User: The target is an archaeal GNAT family N-acetyltransferase, with this sequence: MKVRRARRSDVPAVAELIVRTKRLNNEFDPLFALVPDAKARARKYATSSLTSPQDLLLVATDGEKVVGVIRAELRERIFYKPHREGLITDFYILPEFRRKALGAEMLQAASRALKKMGAEIIVGEVPSRNEIAMKFYAKRGFRPLVQLFGTSPQ

The starting minibinder is: GDEELRDAKLDLLDAIGILVDKNPSAKKIYKKLMGSIGIDPGVDGQLFLWNNPKVLFYLTDLIAKSKNVKKSEMKKVLKQAKKLKKEIKKSQ

Modelled complex:
């Protein structure tokens, strides 16, 4: 298995994995319900990341099969030091490949790439009730920094 | 316009990526070129080539001259390279 940047022919597979992540998020809260055209939006989202110098889109492959995806983007922190963060927005590995430490390998590759792109900290978005993802990050030295509290307007 | 130029770049990079993954000699040529300029071929190479069309065309030419890459294997790459050259000329 290897980790590399995504290319155009990967987009259908990448989009499928991104949709699976978003669908999984919906299991943690109804405020993550997917829009009806989520698949089409995921294809556009992945394609735009291929060309943006502020985005990172990596795939893990087993032969010709895409088995994992990690997407991140650079953000500027205008009120804090350090000024530049790499935000991991999407991170999904097919269940049958998770036992091979592939997640750690993908995260390391993303962290190295984000550092070269100018990121001074690496952060990840995780639904608060996703305990598996929370433990994955904690084992790798991440700690909670902020909370996003949500409610439906009354 | 700009969308056609972007798409032509994406198509050439995709064709080269597939060829490099399938043909060991193309892979060696790609890795040697990226190594000579200090670029990680797996993570950084595609973005570098995106931003440097002259190097992308140079890579295409190097692979095309290799005795270990068949004309049939180069067909899609050469088609996309011709398309990109046309789009670059239109944008000038």
């Amino acid at each position: 298995m290897k980790v590399r940047r995504a290319r155009r022919s990967d987009v259908p597979a990448v989009a499928e994995l991104i949709v699976r992540t978003k669908r999984l998020n919906n299991e943690f809260d109804p405020l993550f319900a997917l829009v009806p055209d989520a698949k089409a939006r995921a294809r556009k989202y992945a394609t735009s990341s291929l060309t943006s110098p502020q985005d990172l889109l990596l795939v893990a492959t087993d032969g010709e099969k895409v088995v994992g995806v990690i997407r991140a983007e650079l953000r500027e922190r205008i009120f804090y030091k350090p000024h530049r963060e790499g935000l991991i927005t999407d991170f999904y590995i097919l269940p049958e490949f998770r036992r091979k430490a592939l997640g750690a390998e993908m995260l390391q590759a993303a962290s190295r790439a984000l550092k070269k792109m100018g990121a001074e900290i690496i952060v990840g978005e995780v639904p608060s009730r996703n305990e598996i993802a929370m433990k994955f990050y904690a084992k790798r030295g991440f700690r909670p920094l902020v909370q996003l509290f949500g409610t439906s307007p009354q | 316009g700009d969308e056609e130029l972007r798409d032509a770049k994406l198509d050439l990079l995709d064709a080269i990526g597939i060829l490099v993954d399938k043909n060991p000699s193309a892979k060696k040529i790609y890795k040697k070129l990226m190594g000579s300029i200090g670029i990680d071929p797996g993570v950084d190479g595609q973005l570098f080539l995106w931003n440097n069309p002259k190097v992308l065309f140079y890579l295409t030419d190097l692979i095309a001259k290799s005795k270990n890459v068949k004309k049939s294997e180069m067909k899609k790459v050469l088609k996309q390279a011709k398309k990109l050259k046309k789009e670059i000329k239109k944008s000038q």

Model: Every structure here is computed, so each effect on binding is a prediction rather than a measurement.

User: Does the binder's Asp7→Ser mutant outperform the starting design?

Model: No, they are predicted to perform alike. Asp7, in the binder's first helix, forms a salt bridge and a backbone hydrogen bond with target Arg8. Serine keeps the backbone bond and replaces the bridge with a hydrogen bond, which seems a fair exchange. The starting design remains the running best.

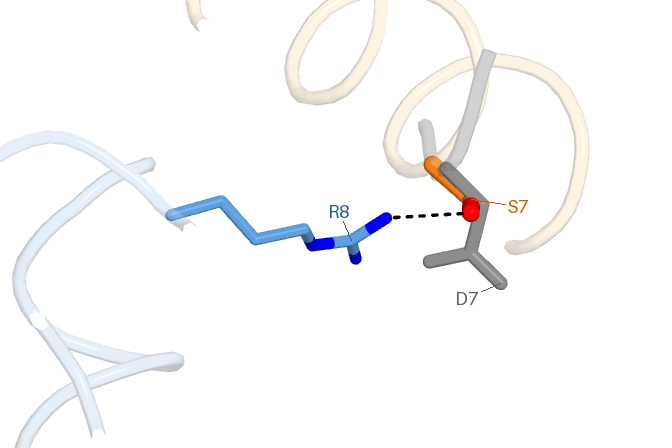
Asp7→Ser beside target Arg8, with the old side chain gray, the new one orange and target residues blue. These views use one predicted model apiece and draw its polar contacts as dashes; the discussion ignores those that don't recur across predictions.

User: Is Asp14→His predicted to strengthen or weaken binding?

Model: Predicted to weaken it. Asp14, also in the first helix, pairs with target Arg7, rests against Arg8 and Ser9, and hydrogen-bonds to that serine's side chain and backbone. The mutant cannot be placed reliably on the target. A bulkier, mostly neutral ring is probably a poor substitute for a small acid among arginines, and Asp14 stays.

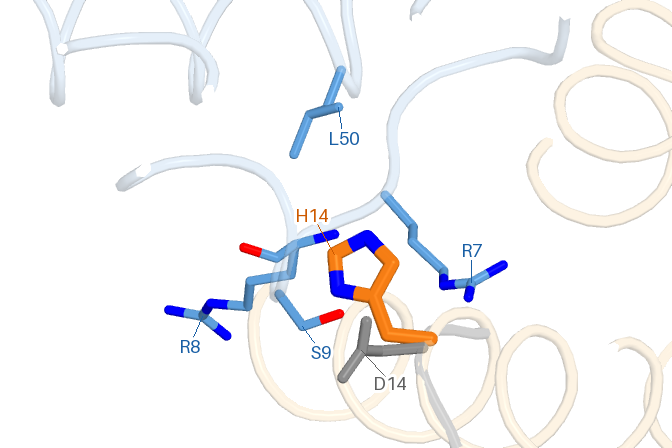
Asp14→His laid onto the earlier design's pose, with target Arg7, Arg8, Ser9 and Leu50.

User: Is Asp7→Glu tolerated without loss of affinity?

Model: Yes, with predicted affinity essentially unchanged. The longer acid keeps the salt bridge to target Arg8 but loses the backbone hydrogen bond, and binder Asp21 loses its bridge to target Arg4. Neither loss seems costly, but the substitution is not kept.

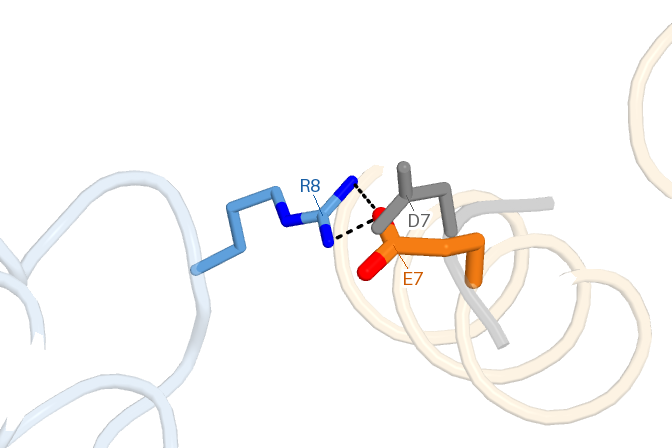
Asp7→Glu beside target Arg8.

User: In your opinion, does Ile18→Glu push affinity up or down?

Model: Up, by a large predicted margin. Ile18, in the first helix, only grazes target Arg7 and Ser9, whereas glutamate settles against Arg7. The binder also moves: its Leu13 meets target Arg5, and its Asp14 trades packing with Arg8 and hydrogen bonds with Ser9 for packing with Arg7 and a bond to the Arg8 backbone. An acid plausibly suits this positive patch better than a hydrophobic group, though the repositioning may contribute too. This mutant becomes the running best.

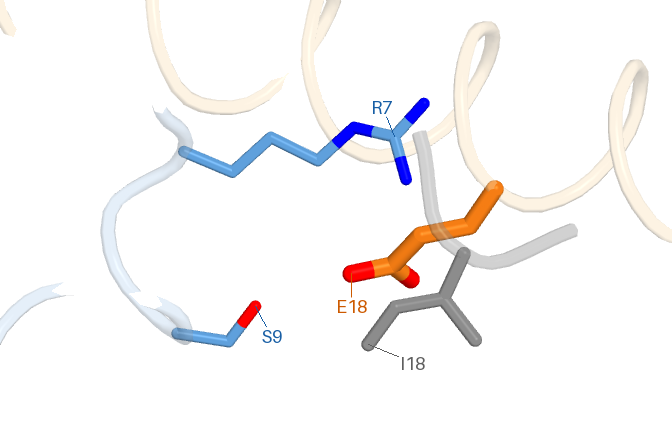
Ile18→Glu with target Arg7 and Ser9.

User: With Glu18 in place, would Asp7→Glu be a gain or a loss for binding?

Model: Neither one, in the prediction. Asp7's salt bridge to target Arg8 gives way to glancing contact with Arg8 and Thr51. That suggests the bridge is dispensable, and the running best is unchanged.

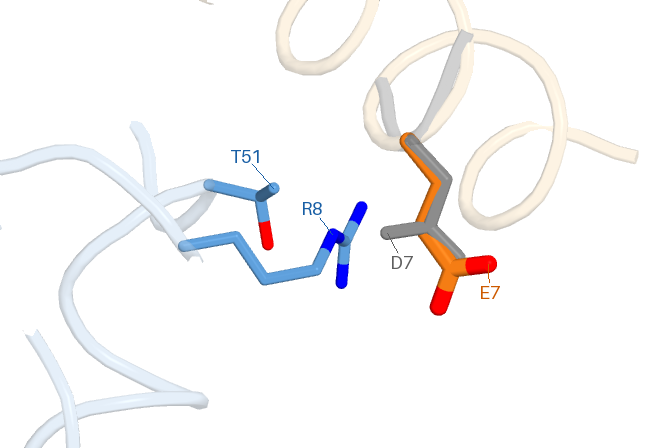
Asp7→Glu with target Arg8 and Thr51.

User: Do Arg6→Phe and Asp7→Tyr together favour binding or disfavour it?

Model: They are predicted to disfavour it strongly. In the running best, binder Arg6 lies against target Thr51 and Asp7 pairs with target Arg8. With both made aromatic, no dependable binding arrangement emerges. Adjacent rings may crowd this end of the first helix, but their effects cannot be separated, and both are dropped.

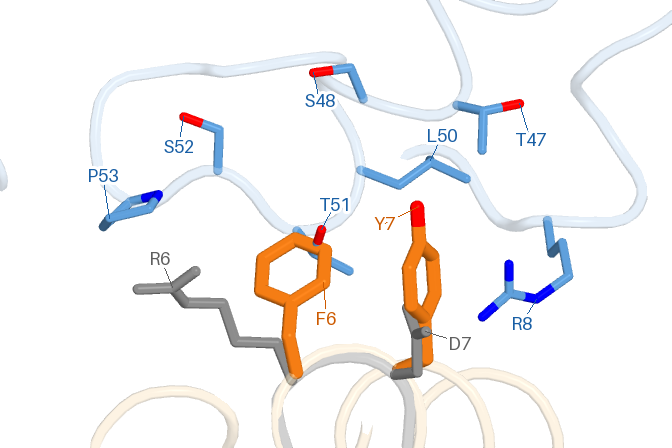
Arg6→Phe and Asp7→Tyr laid onto the earlier design's pose, with target residues including Arg8, Thr51 and Pro53.

User: Does the Gln46→Glu mutant outperform the running best?

Model: Yes, it is predicted to outperform it. Gln46, in the binder's third helix, touches target Arg4 and Arg5 and hydrogen-bonds to the Arg5 backbone. Glutamate keeps both interactions with Arg5 and gives up Arg4. No new salt bridge appears, so the benefit may come from general attraction between an acid and the basic surface. Glu46 is carried forward.

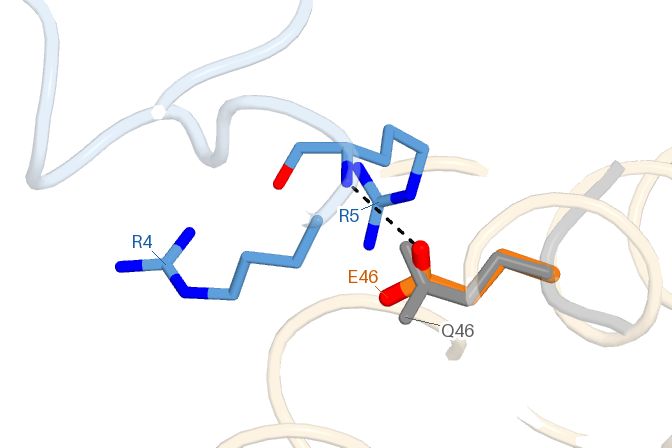
Gln46→Glu with target Arg4 and Arg5.

User: Are Arg6→Asn and Asp44→Glu together predicted to strengthen or weaken binding?

Model: Predicted to strengthen it. Binder Arg6 rests against target Thr51 and Pro53; asparagine loses Pro53 but stays against Thr51 and hydrogen-bonds to its backbone. In the third helix, Asp44 forms salt bridges with target Arg112 and Lys116, which glutamate only brushes. Binder Leu47 also gains contact with target Met117. The new contacts and the removal of a positive charge may outweigh the lost bridges, but neither substitution can be credited alone. Both join the running best.

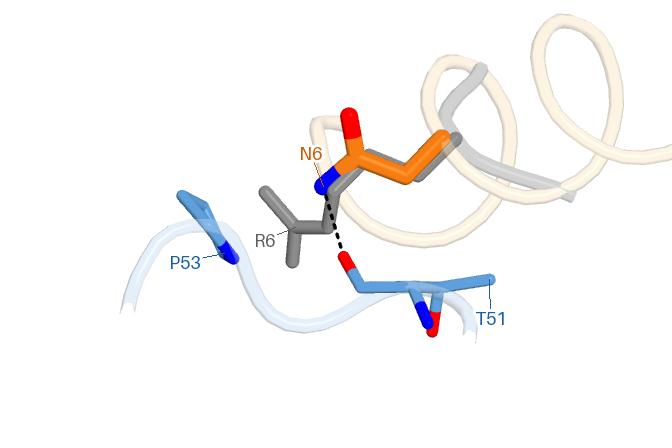
Arg6→Asn with target Thr51 and Pro53.

User: Are Glu18→His and Asp21→Asn tolerated together without loss of affinity?

Model: No, predicted affinity falls sharply. Binder Glu18 lies against target Arg7, and Asp21, a helical turn along, forms salt bridges with target Lys2 and Arg7. The mutant finds no convincing position on the target. Removing both negative charges from this basic patch is the likely cause, though the share of each is unknown. Both acids stay.

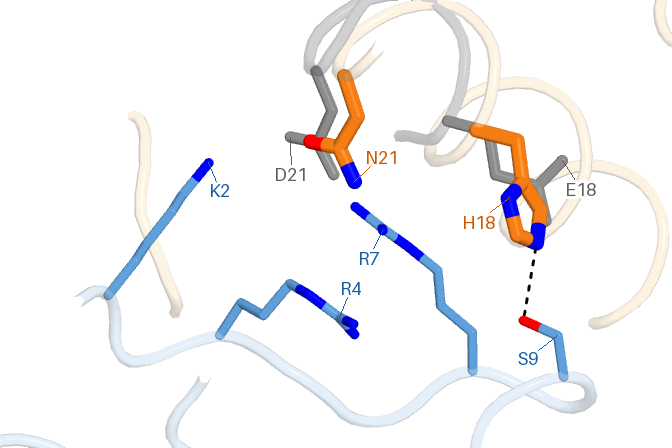
Glu18→His and Asp21→Asn with target Lys2, Arg4, Arg7 and Ser9.

User: What about Phe48→Tyr: does it move affinity up or down?

Model: Neither direction, the prediction suggests. Position 48 is in the binder's third helix, but neither ring makes lasting contact with the target, so the added hydroxyl has no evident partner there. Phe48 stays.

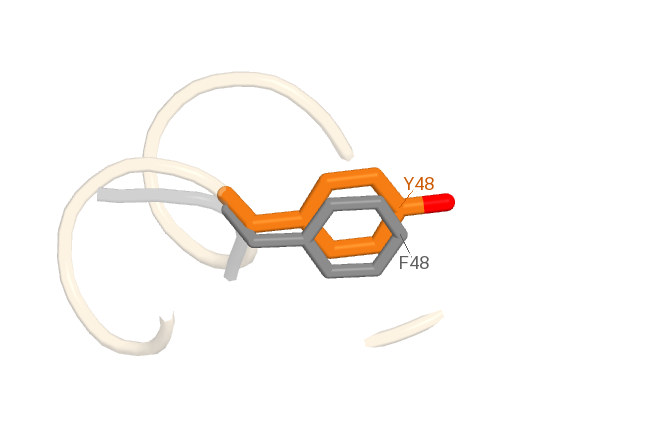
Phe48→Tyr, with no target residue close enough to draw.

User: Would Leu10→Ala be a gain or a loss?

Model: Neither is predicted. Leu10, in the first helix, nestles against target Arg8, Leu50 and Thr51, while alanine only skims those residues and Arg5. Binder Leu13 also loses its backbone hydrogen bond to target Arg5. The contacts do not explain why this costs so little. The running best keeps leucine.

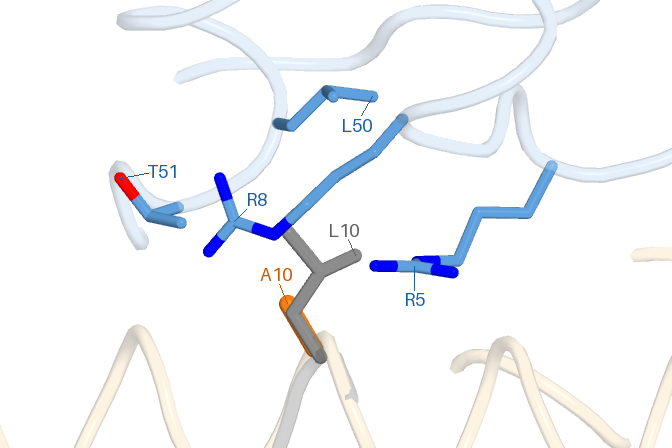
Leu10→Ala with target Arg5, Arg8, Leu50 and Thr51.

User: Does combining Leu10→Ile with Asp14→Glu favour or disfavour binding?

Model: It heavily disfavours predicted binding. Binder Leu10 sits against target Arg8, Leu50 and Thr51. Asp14 now forms a salt bridge with target Arg5, touches Arg7 and hydrogen-bonds to the Arg8 backbone. The mutant has no trustworthy docked structure. Isoleucine's branching near the backbone or glutamate's extra length could spoil the fit, and neither is kept.

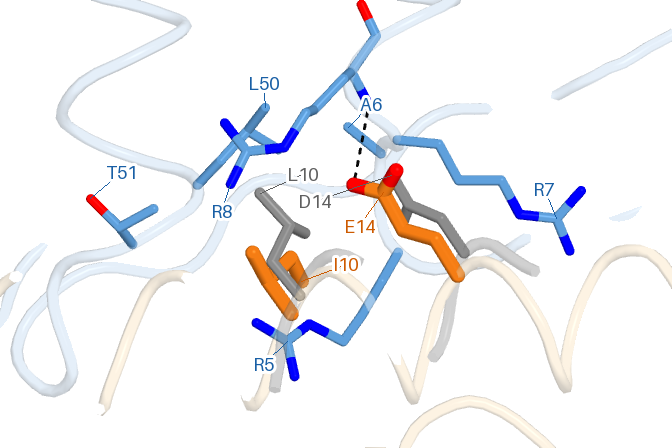
Leu10→Ile and Asp14→Glu with target Arg5, Ala6, Arg7, Arg8, Leu50 and Thr51.

User: Does the mutant with Leu10→Ala and Leu62→Gln outperform the running best?

Model: No, their predicted binding is similar. Alanine again loosens contact with target Arg8, Leu50 and Thr51, and binder Leu13 again loses its backbone bond to target Arg5. Position 62, in the binder's fourth helix, has no regular partner on the target with either side chain. The result resembles Leu10→Ala alone, and neither substitution is adopted.

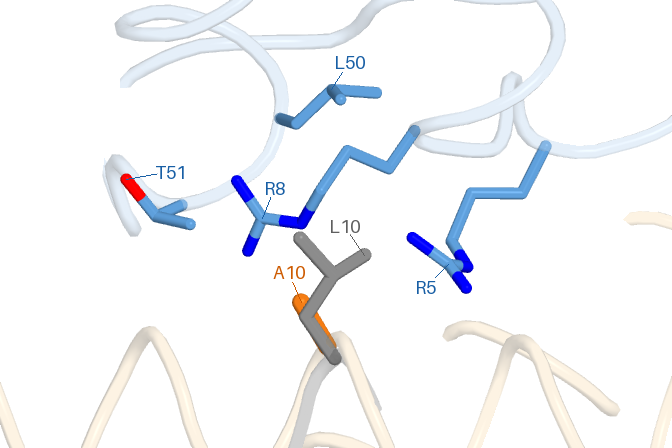
Leu10→Ala with target Arg5, Arg8, Leu50 and Thr51.

User: Would Leu13→Tyr with Trp50→Thr strengthen or weaken binding?

Model: The pair is predicted to weaken it greatly. Binder Leu13 makes a backbone hydrogen bond with target Arg5, and Trp50, in the third helix, leans on target Thr51. The mutant's placement is too uncertain to read new contacts from. Tyrosine might crowd the interface, or threonine might leave a gap where the large ring was. Both are set aside.

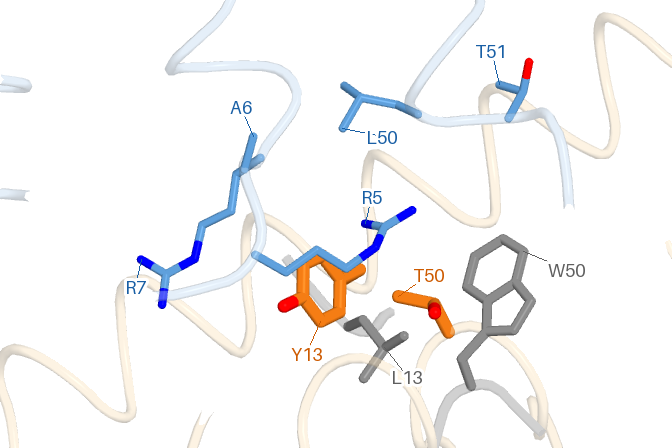
Leu13→Tyr and Trp50→Thr with target Arg5, Ala6, Arg7, Leu50 and Thr51.

User: Is Asp14→Glu with Glu44→Asp tolerated without loss of affinity?

Model: No, much predicted affinity is lost. At binder position 14, glutamate touches target Arg7 and Arg8 and keeps the bond to the Arg8 backbone, but loses the salt bridge to Arg5. Binder Leu13 loses its bond to that arginine too. Asp44, meanwhile, turns slight contact with target Arg112 and Lys116 into salt bridges. Suspicion falls on Glu14, since Asp44 was present in earlier running bests, but this is an inference from paired substitutions. The running best stands.

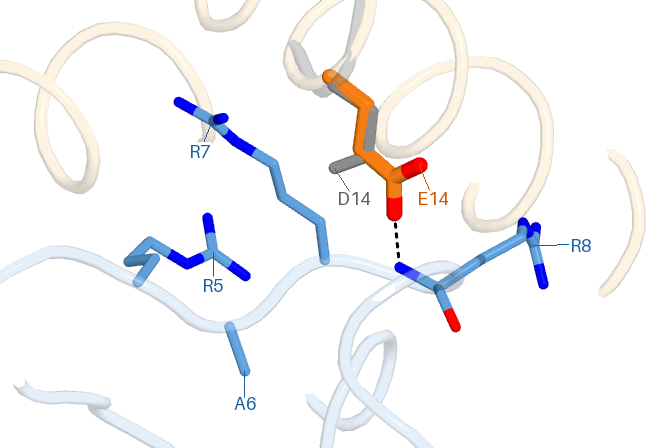
Asp14→Glu with target Arg5, Ala6, Arg7 and Arg8.

User: On this running best, do you expect Asp7→Glu to push affinity up or down?

Model: Neither way, as modelled. The salt bridge to target Arg8 again fades to light contact with Arg8 and Thr51, and binder Leu10 stops resting against Arg8. Position 7 appears forgiving of this extra length, and aspartate stays.

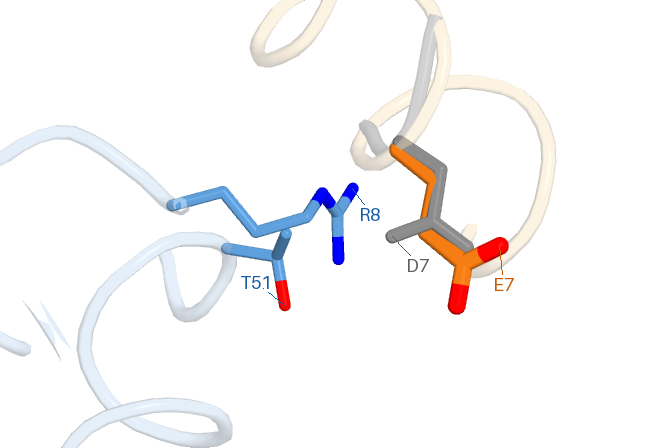
Asp7→Glu with target Arg8 and Thr51.

User: Would Lys54→Asp be a gain or a loss for binding?

Model: Neither one, by prediction. Position 54, in the binder's fourth helix, makes no persistent target contact before or after. Added negative charge apparently offers little away from the interface, so Lys54 stays.

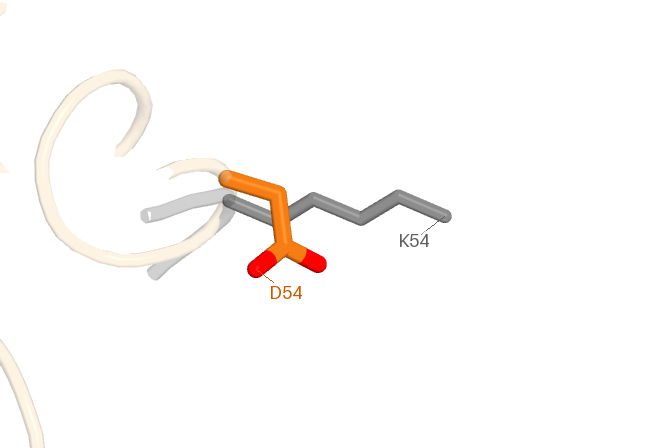
Lys54→Asp, with no target residue near enough to show.

User: Which design comes out best overall?

Model: The one carrying Arg6→Asn, Ile18→Glu, Asp44→Glu and Gln46→Glu. It has a confidently modelled interface and is predicted to bind far better than the starting design. Its sequence is: GDEELNDAKLDLLDAIGELVDKNPSAKKIYKKLMGSIGIDPGVEGELFLWNNPKVLFYLTDLIAKSKNVKKSEMKKVLKQAKKLKKEIKKSQ

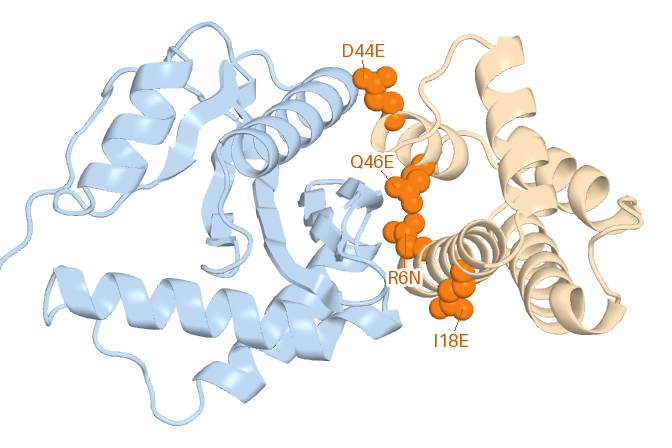
The final complex, with the target pale blue, the binder pale orange and side chains that differ from the start as orange spheres.

User: What does this target want from a binder?

Model: The predictions favour acids facing the target's basic stretch from Lys2 to Arg8. On the binder, that means a short aspartate at 14, glutamate at 18 beside target Arg7, and glutamate at 46 beside target Arg5. Binder Asp21 pairs with target Lys2 and Arg7, and Asp11 with target Arg8, though neither is tested alone.

Hydrophobic side chains complete the modelled interface: binder Val43 meets target Val3, Arg4 and Leu58, Leu47 meets target Ala113 and Met117, and Trp50 meets target Thr51. Binder Asn6, bonded to that threonine's backbone, is favoured in combination with Glu44. There is latitude for serine or glutamate at binder position 7 and alanine at 10, while the substitutions at 48, 54 and 62 make little difference.

The predictions argue against replacing binder Asp14, whether with histidine or, in both pairings tried, glutamate. They also disfavour removing the acids at 18 and 21 together, putting aromatics at both 6 and 7, and combining Tyr13 with Thr50.